# Walking a Nanobody Across an Immunity Protein 63 Domain

The target is the bacterial Immunity protein 63 domain-containing protein.

Target sequence: MIFNYNDIQEMIFSYASKIGLHNSEVFLNTSASDYGYPYIEIKNNFYHLVVSERGKEVYRYTTKNIDELLYEFFSMKISTMSIKYELEHRVENQDSRRIIFSRRIYLMSAMNPEWGEKMKREVSYILSKNPYNDIS

Starting nanobody, numbered sequentially along the chain: QVQLQESGGGLVQPGGSLRLSCAASGSTSIIWEMGWYRQTPGNQRELVATIITPEYTLYADSLKGRFTISRENAENTVYLQMNSLKPEDTAIYYCKYLHYHGYREIAEYWGQGTQVTVSS

Structure prediction before any mutation:
């Protein structure tokens, strides 16, 4: 079963409220913008999360699974939030990823405990390849 | 690999203005933060101003109103307009670029720095 744009928008509103985002901050885009805001296409029973900049597609994620789509959508949304959070709570001489990753895990867990666990695994994998480096 | 091209520093008299620019090349990212830090000898780098995609800006409190950060539309280039310059603004100004590869990996880059000297 493929959900329509209105159904997806309502799901997004529900999750966003759990991390304090108002509906106006998570309105679903259905077409490209100059600033590269992500948008959702529904085509041939697939969901696509797409980013285009100045007419060039730079990112596309494709799935039939609504949970995977929503996770990917919020992964992008919380990335900007986590960068902002780190800048507001900076610790000198520390790898910025320490605060950013911690915040991403927190926000995902607040929306969905299983998403929180998934984000923890993704972060652990990244750190296994590129450990924290606190040199400034 | 990302490279940062900084320009616009130099010597200026008190009350003058300078405009710094920084361009990132070498990769495309959907999520990035790009801005300016400054450093005087014996001190740590301190934030001046930064932009987080798409249009969020953050300034050091003491510099708001005199300094303005801006970006070219949909490009990885930022500008720092510095007005009413004072001798205490004398420092090396570094461009910082932080970007995500998707939502998973983060890379942070620093420019070589450009000297700004405010003196008569």
């Amino acid at each position: 079963m493929i959900f329509n744009y209105n159904d997806i928008q309502e799901m997004i509103f529900s999750y966003a409220s759990k991390i304090g985002l108002h509906n106006s901050e998570v309105f679903l885009n259905t077409s490209a913008s100059d600033y590269g805001y992500p948008y959702i296409e529904i085509k041939n029973n697939f969901y696509h999360l797409v980013v285009s900049e100045r007419g060039k597609e730079v990112y596309r994620y494709t799935t039939k699974n609504i949970d995977e789509l929503l996770y990917e959508f919020f992964s992008m949304k919380i990335s900007t939030m986590s960068i902002k959070y780190e800048l507001e709570h900076r610790v000198e001489n520390q790898d910025s990823r320490r605060i950013i990753f911690s915040r991403r895990i927190y926000l995902m867990s607040a929306m969905n405990p299983e998403w929180g666990e998934k984000m923890k695994r993704e972060v652990s994998y990244i750190l296994s390849k590129n450990p924290y480096n606190d040199i400034s | 690999q990302v490279q940062l091209q900084e320009s616009g520093g130099g010597l200026v008299q008190p009350g003058g203005s300078l405009r710094l620019s920084c361009a990132a090349s070498g990769s495309t990212s959907i999520i990035w933060e790009m801005g300016w830090y400054r450093q005087t000898p014996g001190n740590q780098r301190e934030l001046v101003a930064t932009i987080i995609t798409p249009e969020y800006t953050l300034y050091a409190d003491s510099l708001k109103g005199r300094f303005t950060i801006s970006r070219e539309n949909a490009e990885n280039t930022v500008y720092l307009q510095m007005n009413s310059l004072k001798p205490e603004d004398t420092a090396i100004y570094y461009c910082k670029y932080l970007h995500y590869h998707g939502y998973r990996e983060i890379a942070e880059y620093w420019g070589q720095g450009t000297q700004v000297t405010v003196s008569s």

The structures, contacts and binding effects described here are all computed; none has been measured in a laboratory.

## CDR2 and CDR3 against the target's helices

The first variant makes two changes in CDR2, T50N and I52T. In the starting design, binder T50 only grazes target L87, while binder I52 lies against I83, K84 and L87 on a target helix. Together the changes are predicted to diminish binding strongly, and the model finds no trustworthy placement for the variant, so new contacts cannot be read. Threonine is smaller and more polar than isoleucine, which may suit this greasy patch poorly. The start remains the running best.

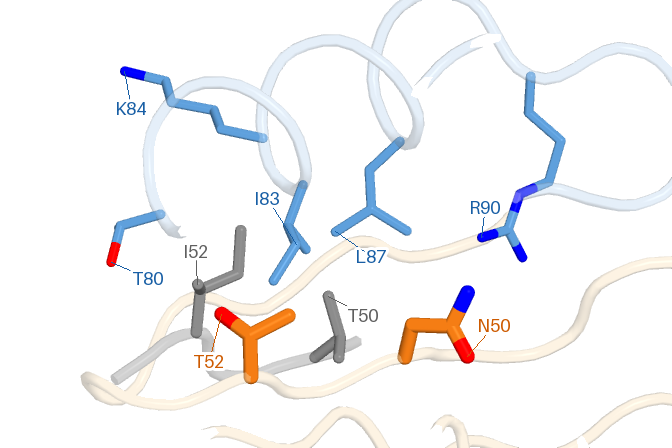
Binder changes T50N and I52T near target T80, I83, K84, L87 and R90, with old side chains gray, new ones orange and target residues blue. Here and below, any dashes link polar atoms that lie close in one sampled model; only those that persist from model to model count as bonds in the text.

Next come I30N in CDR1 and Y100L, Y103D and R104W in CDR3. Binder I30 covers target V51, Y100 touches S79 and R104, and Y103 bonds to target R104 through its backbone. Binder R104 forms a salt bridge with target E122. This variant, too, is predicted to diminish binding by a wide margin, again without a reliable pose. Loss of the positive charge opposite E122 is a likely contributor, though four changes came at once. The running best stands.

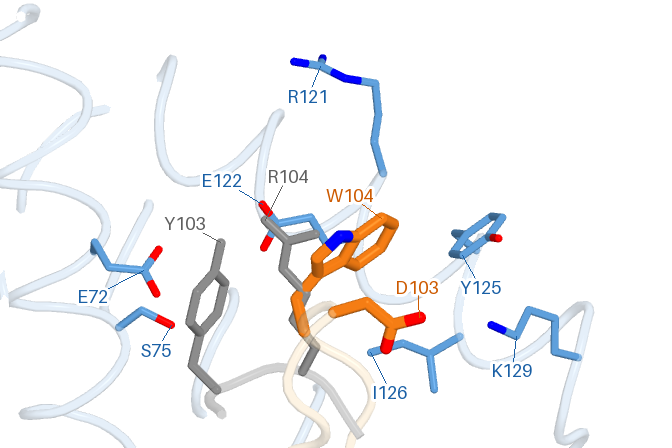
Binder changes Y103D and R104W near target E72, S75, R121, E122, Y125, I126 and K129.

The third variant pairs I52T with T53R. Binder I52 has the helix contacts already described, and T53 sits close to target T80 without a firm contact. Binding is predicted to diminish greatly, and the pose is once more unreliable. I52T now appears in two failing combinations, consistent with a need for nonpolar bulk at 52, but neither variant isolates it. The start is kept.

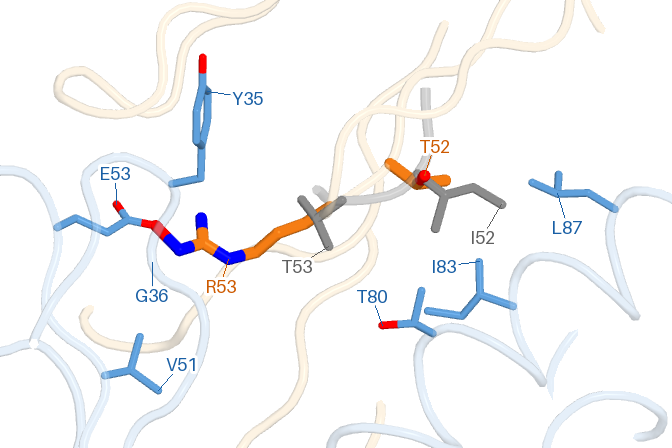
Binder changes I52T and T53R near target Y35, G36, V51, E53, T80, I83 and L87.

## All three loops around the helix face

Here I30G and I31F alter CDR1, Y56F alters CDR2 and Y103S alters CDR3. Binder I30 covers target V51, I31 rests on M76 and S79, Y56 lies along K84, and the backbone of Y103 bonds to target R104. The combination is predicted to diminish binding severely, with no dependable pose to inspect. Glycine has no side chain with which to cover V51, which may be part of the cost. The running best does not change.

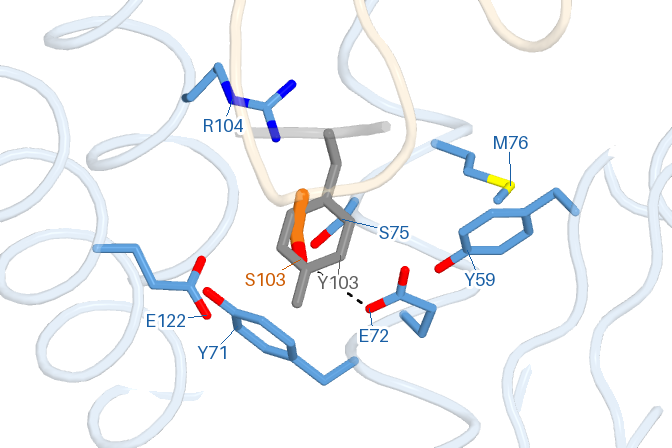
Binder change Y103S near target Y59, Y71, E72, S75, M76, R104 and E122.

The next variant combines W32E in CDR1 with I52L and P54D in CDR2. Binder W32 has no steady target contact, I52 holds the I83 helix, and P54 rests on target Y37. Binding is predicted to diminish, plainly but less drastically than before. This time the pose is readable: E32 touches I83, L52 keeps I83 and K84, and D54 forms a salt bridge with K84. Binder I31 loses M76 and E33 loses L87. The new charge pair apparently does not make up for what is lost. The start is still the running best.

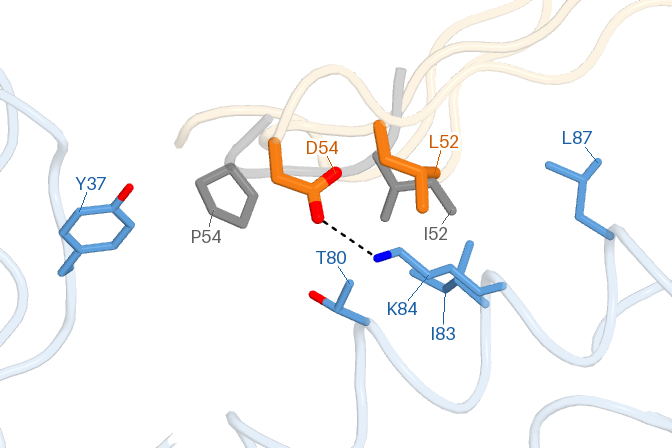
Binder changes I52L and P54D near target Y37, T80, I83, K84 and L87.

Two CDR3 changes follow, Y100R and Y103M. Binder Y100 touches target S79 and R104, and Y103 offers its backbone to target R104. The pair is predicted to diminish binding strongly, and no placement can be trusted. An arginine at 100 would bring positive charge towards target R104, a plausible source of repulsion. The running best is retained.

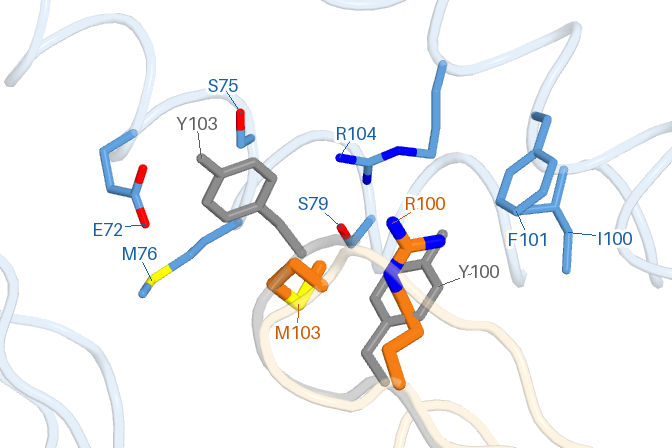
Binder changes Y100R and Y103M, laid onto the earlier design's pose, near target E72, S75, M76, S79, I100, F101 and R104.

I31M, I52A and Y103F are now made together. The residues they replace meet target M76 and S79 (from I31), the I83–L87 helix (from I52) and target R104 (from the Y103 backbone). Predicted binding diminishes sharply, without a reliable pose. Alanine is much smaller than isoleucine, so I52A probably leaves the helix less well covered. Nothing is carried forward.

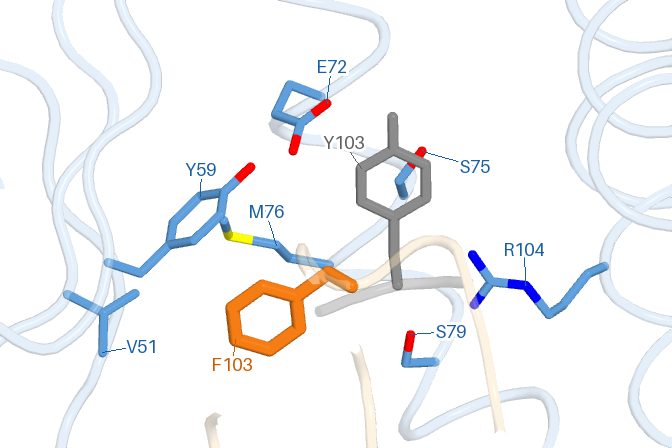
Binder change Y103F near target V51, Y59, E72, S75, M76, S79 and R104.

## CDR1 and its partners in CDR2 and CDR3

This variant has I31W, L98M and Y103F. Binder I31 rests on target M76 and S79, L98 on I83, and Y103 has its backbone bond to target R104. Binding is predicted to stay about the same. W31 reaches V51, Y59 and M76, M98 keeps I83, and F103 lies against F101, R104, M119, E122 and I126. Meanwhile, binder E105 loses I126 and I106 loses I100. The broader aromatic contacts may simply offset those losses. With no gain, the start stays in place.

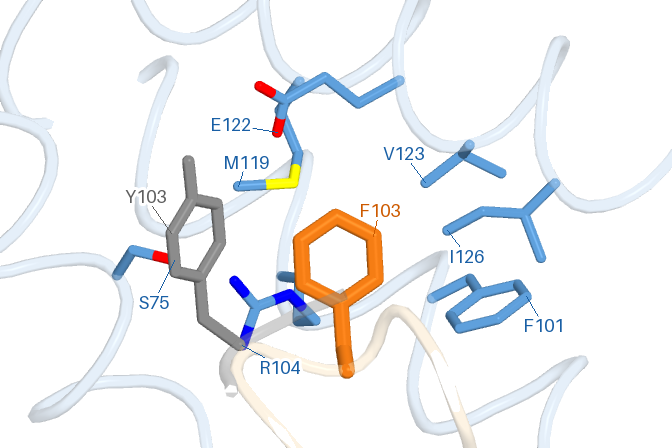
Binder change Y103F near target S75, F101, R104, M119, E122, V123 and I126.

Four changes come next: S29V and I30P in CDR1, P54E and Y56W in CDR2. Binder S29 sits near target E53 with little contact, I30 covers V51, P54 rests on Y37, and Y56 lies along K84. The set is predicted to diminish binding strongly, and its pose is unreliable. P54E swaps a nonpolar contact with Y37 for a charged side chain, one possible reason. The running best is unchanged.

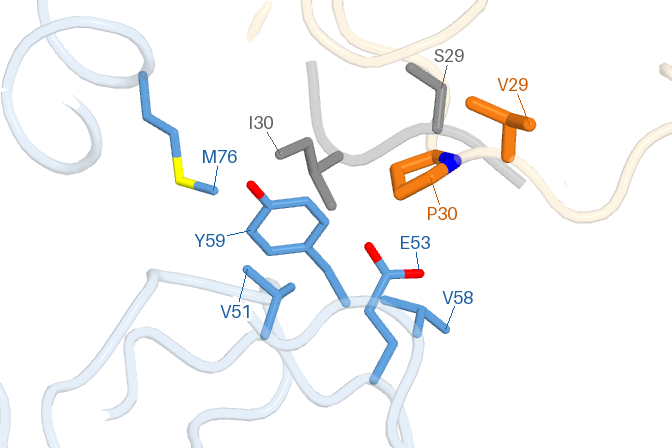
Binder changes S29V and I30P, laid onto the earlier design's pose, near target V51, E53, V58, Y59 and M76.

W32E and I52L return, now with Y100L. As before, W32 has no steady contact, I52 holds the I83 helix, and Y100 touches target S79 and R104. This variant is predicted to boost binding and becomes the running best. E32 bonds to T80 and touches I83, L52 keeps I83, K84 and L87, and L100 rests on I83. Binder I30 and I31 lose their earlier contacts. A polar E32 beside T80 and a nonpolar L100 on I83 are well matched, though their shares of the gain are unknown.

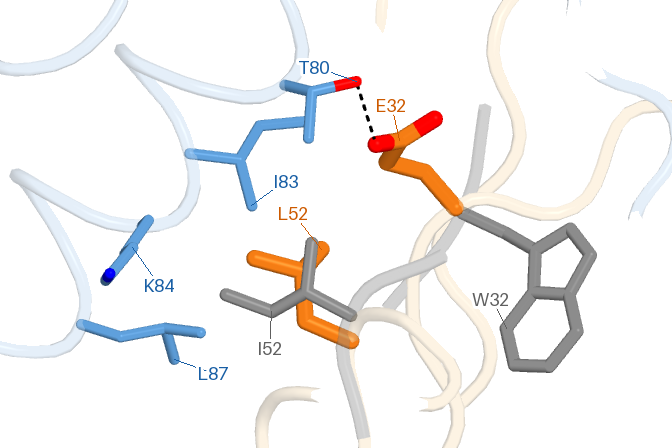
Binder changes W32E and I52L near target T80, I83, K84 and L87.

## CDR3 between the helix and the strands

From this new running best, L98V, L100P and Y103L are made in CDR3. Binder L98 barely reaches target I83, L100 rests on it, and Y103 now touches V51, Y59 and M76 while its backbone bonds to S79. Binding is predicted to diminish greatly, with no dependable pose. Proline restricts the backbone, which may not suit the loop at 100. The running best remains the W32E, I52L, Y100L design.

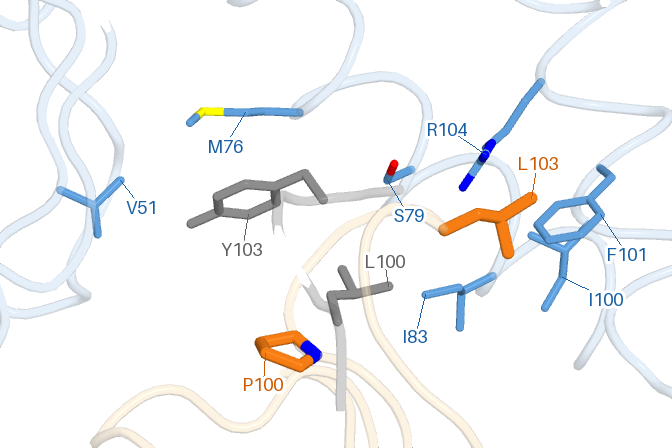
Binder changes L100P and Y103L, laid onto the earlier design's pose, near target V51, M76, S79, I83, I100, F101 and R104.

The following variant has I30F, L52Y, L58F and Y103R. Binder I30 lightly touches target E53, V58 and Y59; L52 holds the I83 helix; L58 rests on L87; and Y103 has the contacts just described. Binding is predicted to diminish strongly, and the whole pose shifts. F30 gains V51 and M76, Y52 adds T80, and F58 keeps L87. R103 forms salt bridges with E72 and E122 but also sits near the like-charged K118. These contacts do not clearly explain so large a loss. The running best holds.

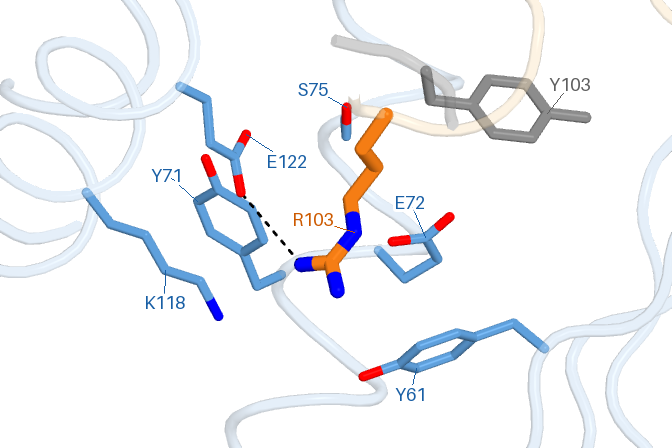
Binder change Y103R, with the old binder laid onto the new pose, near target Y61, Y71, E72, S75, K118 and E122.

## CDR1 at the E53 strand and CDR3 near E72

I31F, T53S, L58Y and A107D are next. Binder I31 and A107 have no steady target contact, T53 scarcely meets T80, and L58 rests on L87. The variant is predicted to boost binding, and all four changes are carried forward. F31 covers G36 and Y37, and Y58 stays on L87 while bonding to that residue's backbone. S53 gains nothing steady, and D107 only nears N130. E32 loses its T80 and I83 contacts. Tyrosine's mix of ring and hydroxyl may help at 58, but nothing isolates it.

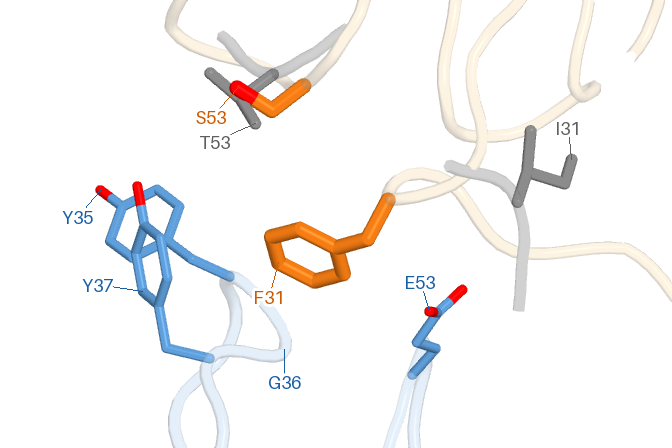
Binder changes I31F and T53S, with the old binder laid onto the new pose, near target Y35, G36, Y37 and E53.

Two changes now sit on top of that design: S29G in CDR1 and Y103N in CDR3. Binder S29 bonds to target E53, and Y103 rests on Y59 and M76. Together they are predicted to boost binding again, giving a new running best. G29 only skims E53 and V58, but the backbone of F31 now bonds to E53. N103 keeps Y59 and M76 and bonds to both the side chain and the backbone of E72. Asparagine's polar, uncharged side chain plausibly suits that spot.

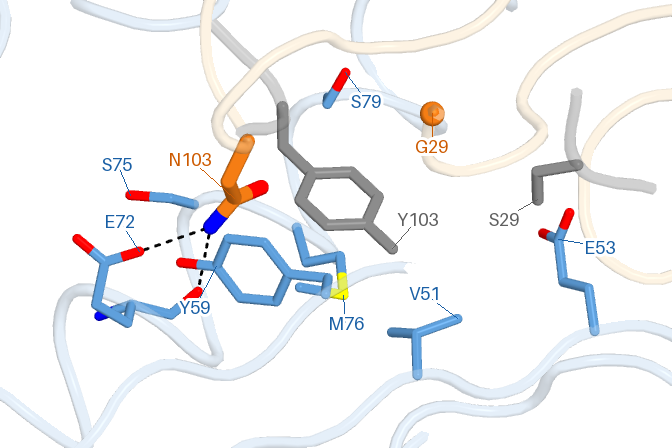
Binder changes S29G and Y103N near target V51, E53, Y59, E72, S75, M76 and S79.

Another variant brings Y56T in CDR2 and R104N, E105L and I106Y in CDR3. Binder Y56 now has no steady contact, R104 forms salt bridges with target E72 and E122, E105 rests on I126, and I106 on R97 and I100. The set is predicted to diminish binding strongly, and the pose shifts. N104 loses steady contact, L105 keeps I126, and Y106 spreads over I83, I100, F101 and R104. Losing R104's positive charge beside two acids is a likely cost. The running best is not replaced.

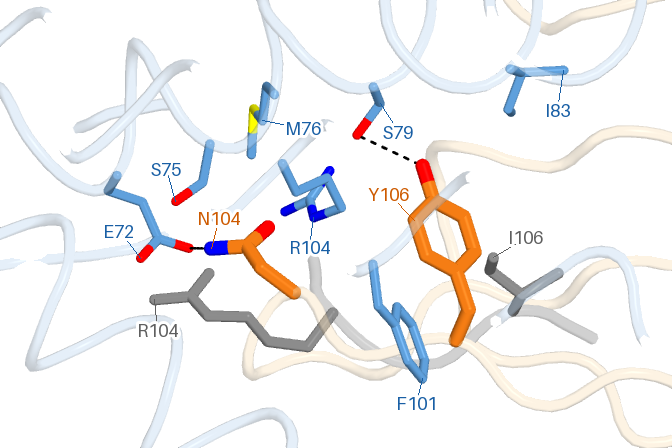
Binder changes R104N and I106Y near target E72, S75, M76, S79, I83, F101 and R104.

## The assembled interface

The best design overall is therefore the S29G, Y103N variant with everything it inherits: I31F, W32E, I52L, T53S, L58Y, Y100L and A107D. It is predicted to bind far better than the start.

Final design: QVQLQESGGGLVQPGGSLRLSCAASGSTGIFEEMGWYRQTPGNQRELVATILSPEYTYYADSLKGRFTISRENAENTVYLQMNSLKPEDTAIYYCKYLHLHGNREIDEYWGQGTQVTVSS

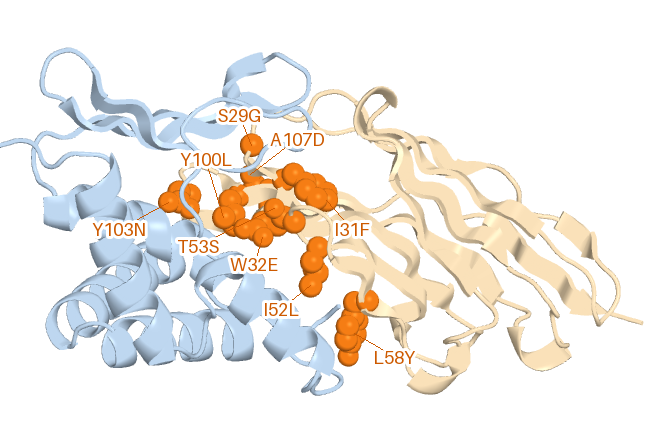
The final complex, with the target pale blue, the binder pale orange and side chains that differ from the start shown as orange spheres.

## What this target wants from a binder

The predictions favor a nonpolar side chain at binder 52, against K84 and L87 of the target helix. Leucine appears in both gains and losses, while threonine, alanine and tyrosine occur only in losing combinations. Position 58 favors tyrosine over L87. At 100, leucine has the best support, but it also appears in a losing set; arginine and proline fared badly in company.

CDR3 needs positive charge at 104, facing target E72 and E122: both variants that remove it are predicted to be much weaker. At 103, asparagine suits E72, whereas aspartate, serine, methionine, leucine and arginine appear only in losing sets, and phenylalanine at best broke even.

In CDR1, glutamate at 32 can meet S79 and T80, and phenylalanine at 31 can place its backbone by E53, though each also appears in a losing set. Keeping proline at 54, near Y37, looks prudent, since both acidic replacements came with losses. Because every variant joined several changes, these preferences are leads to test one at a time.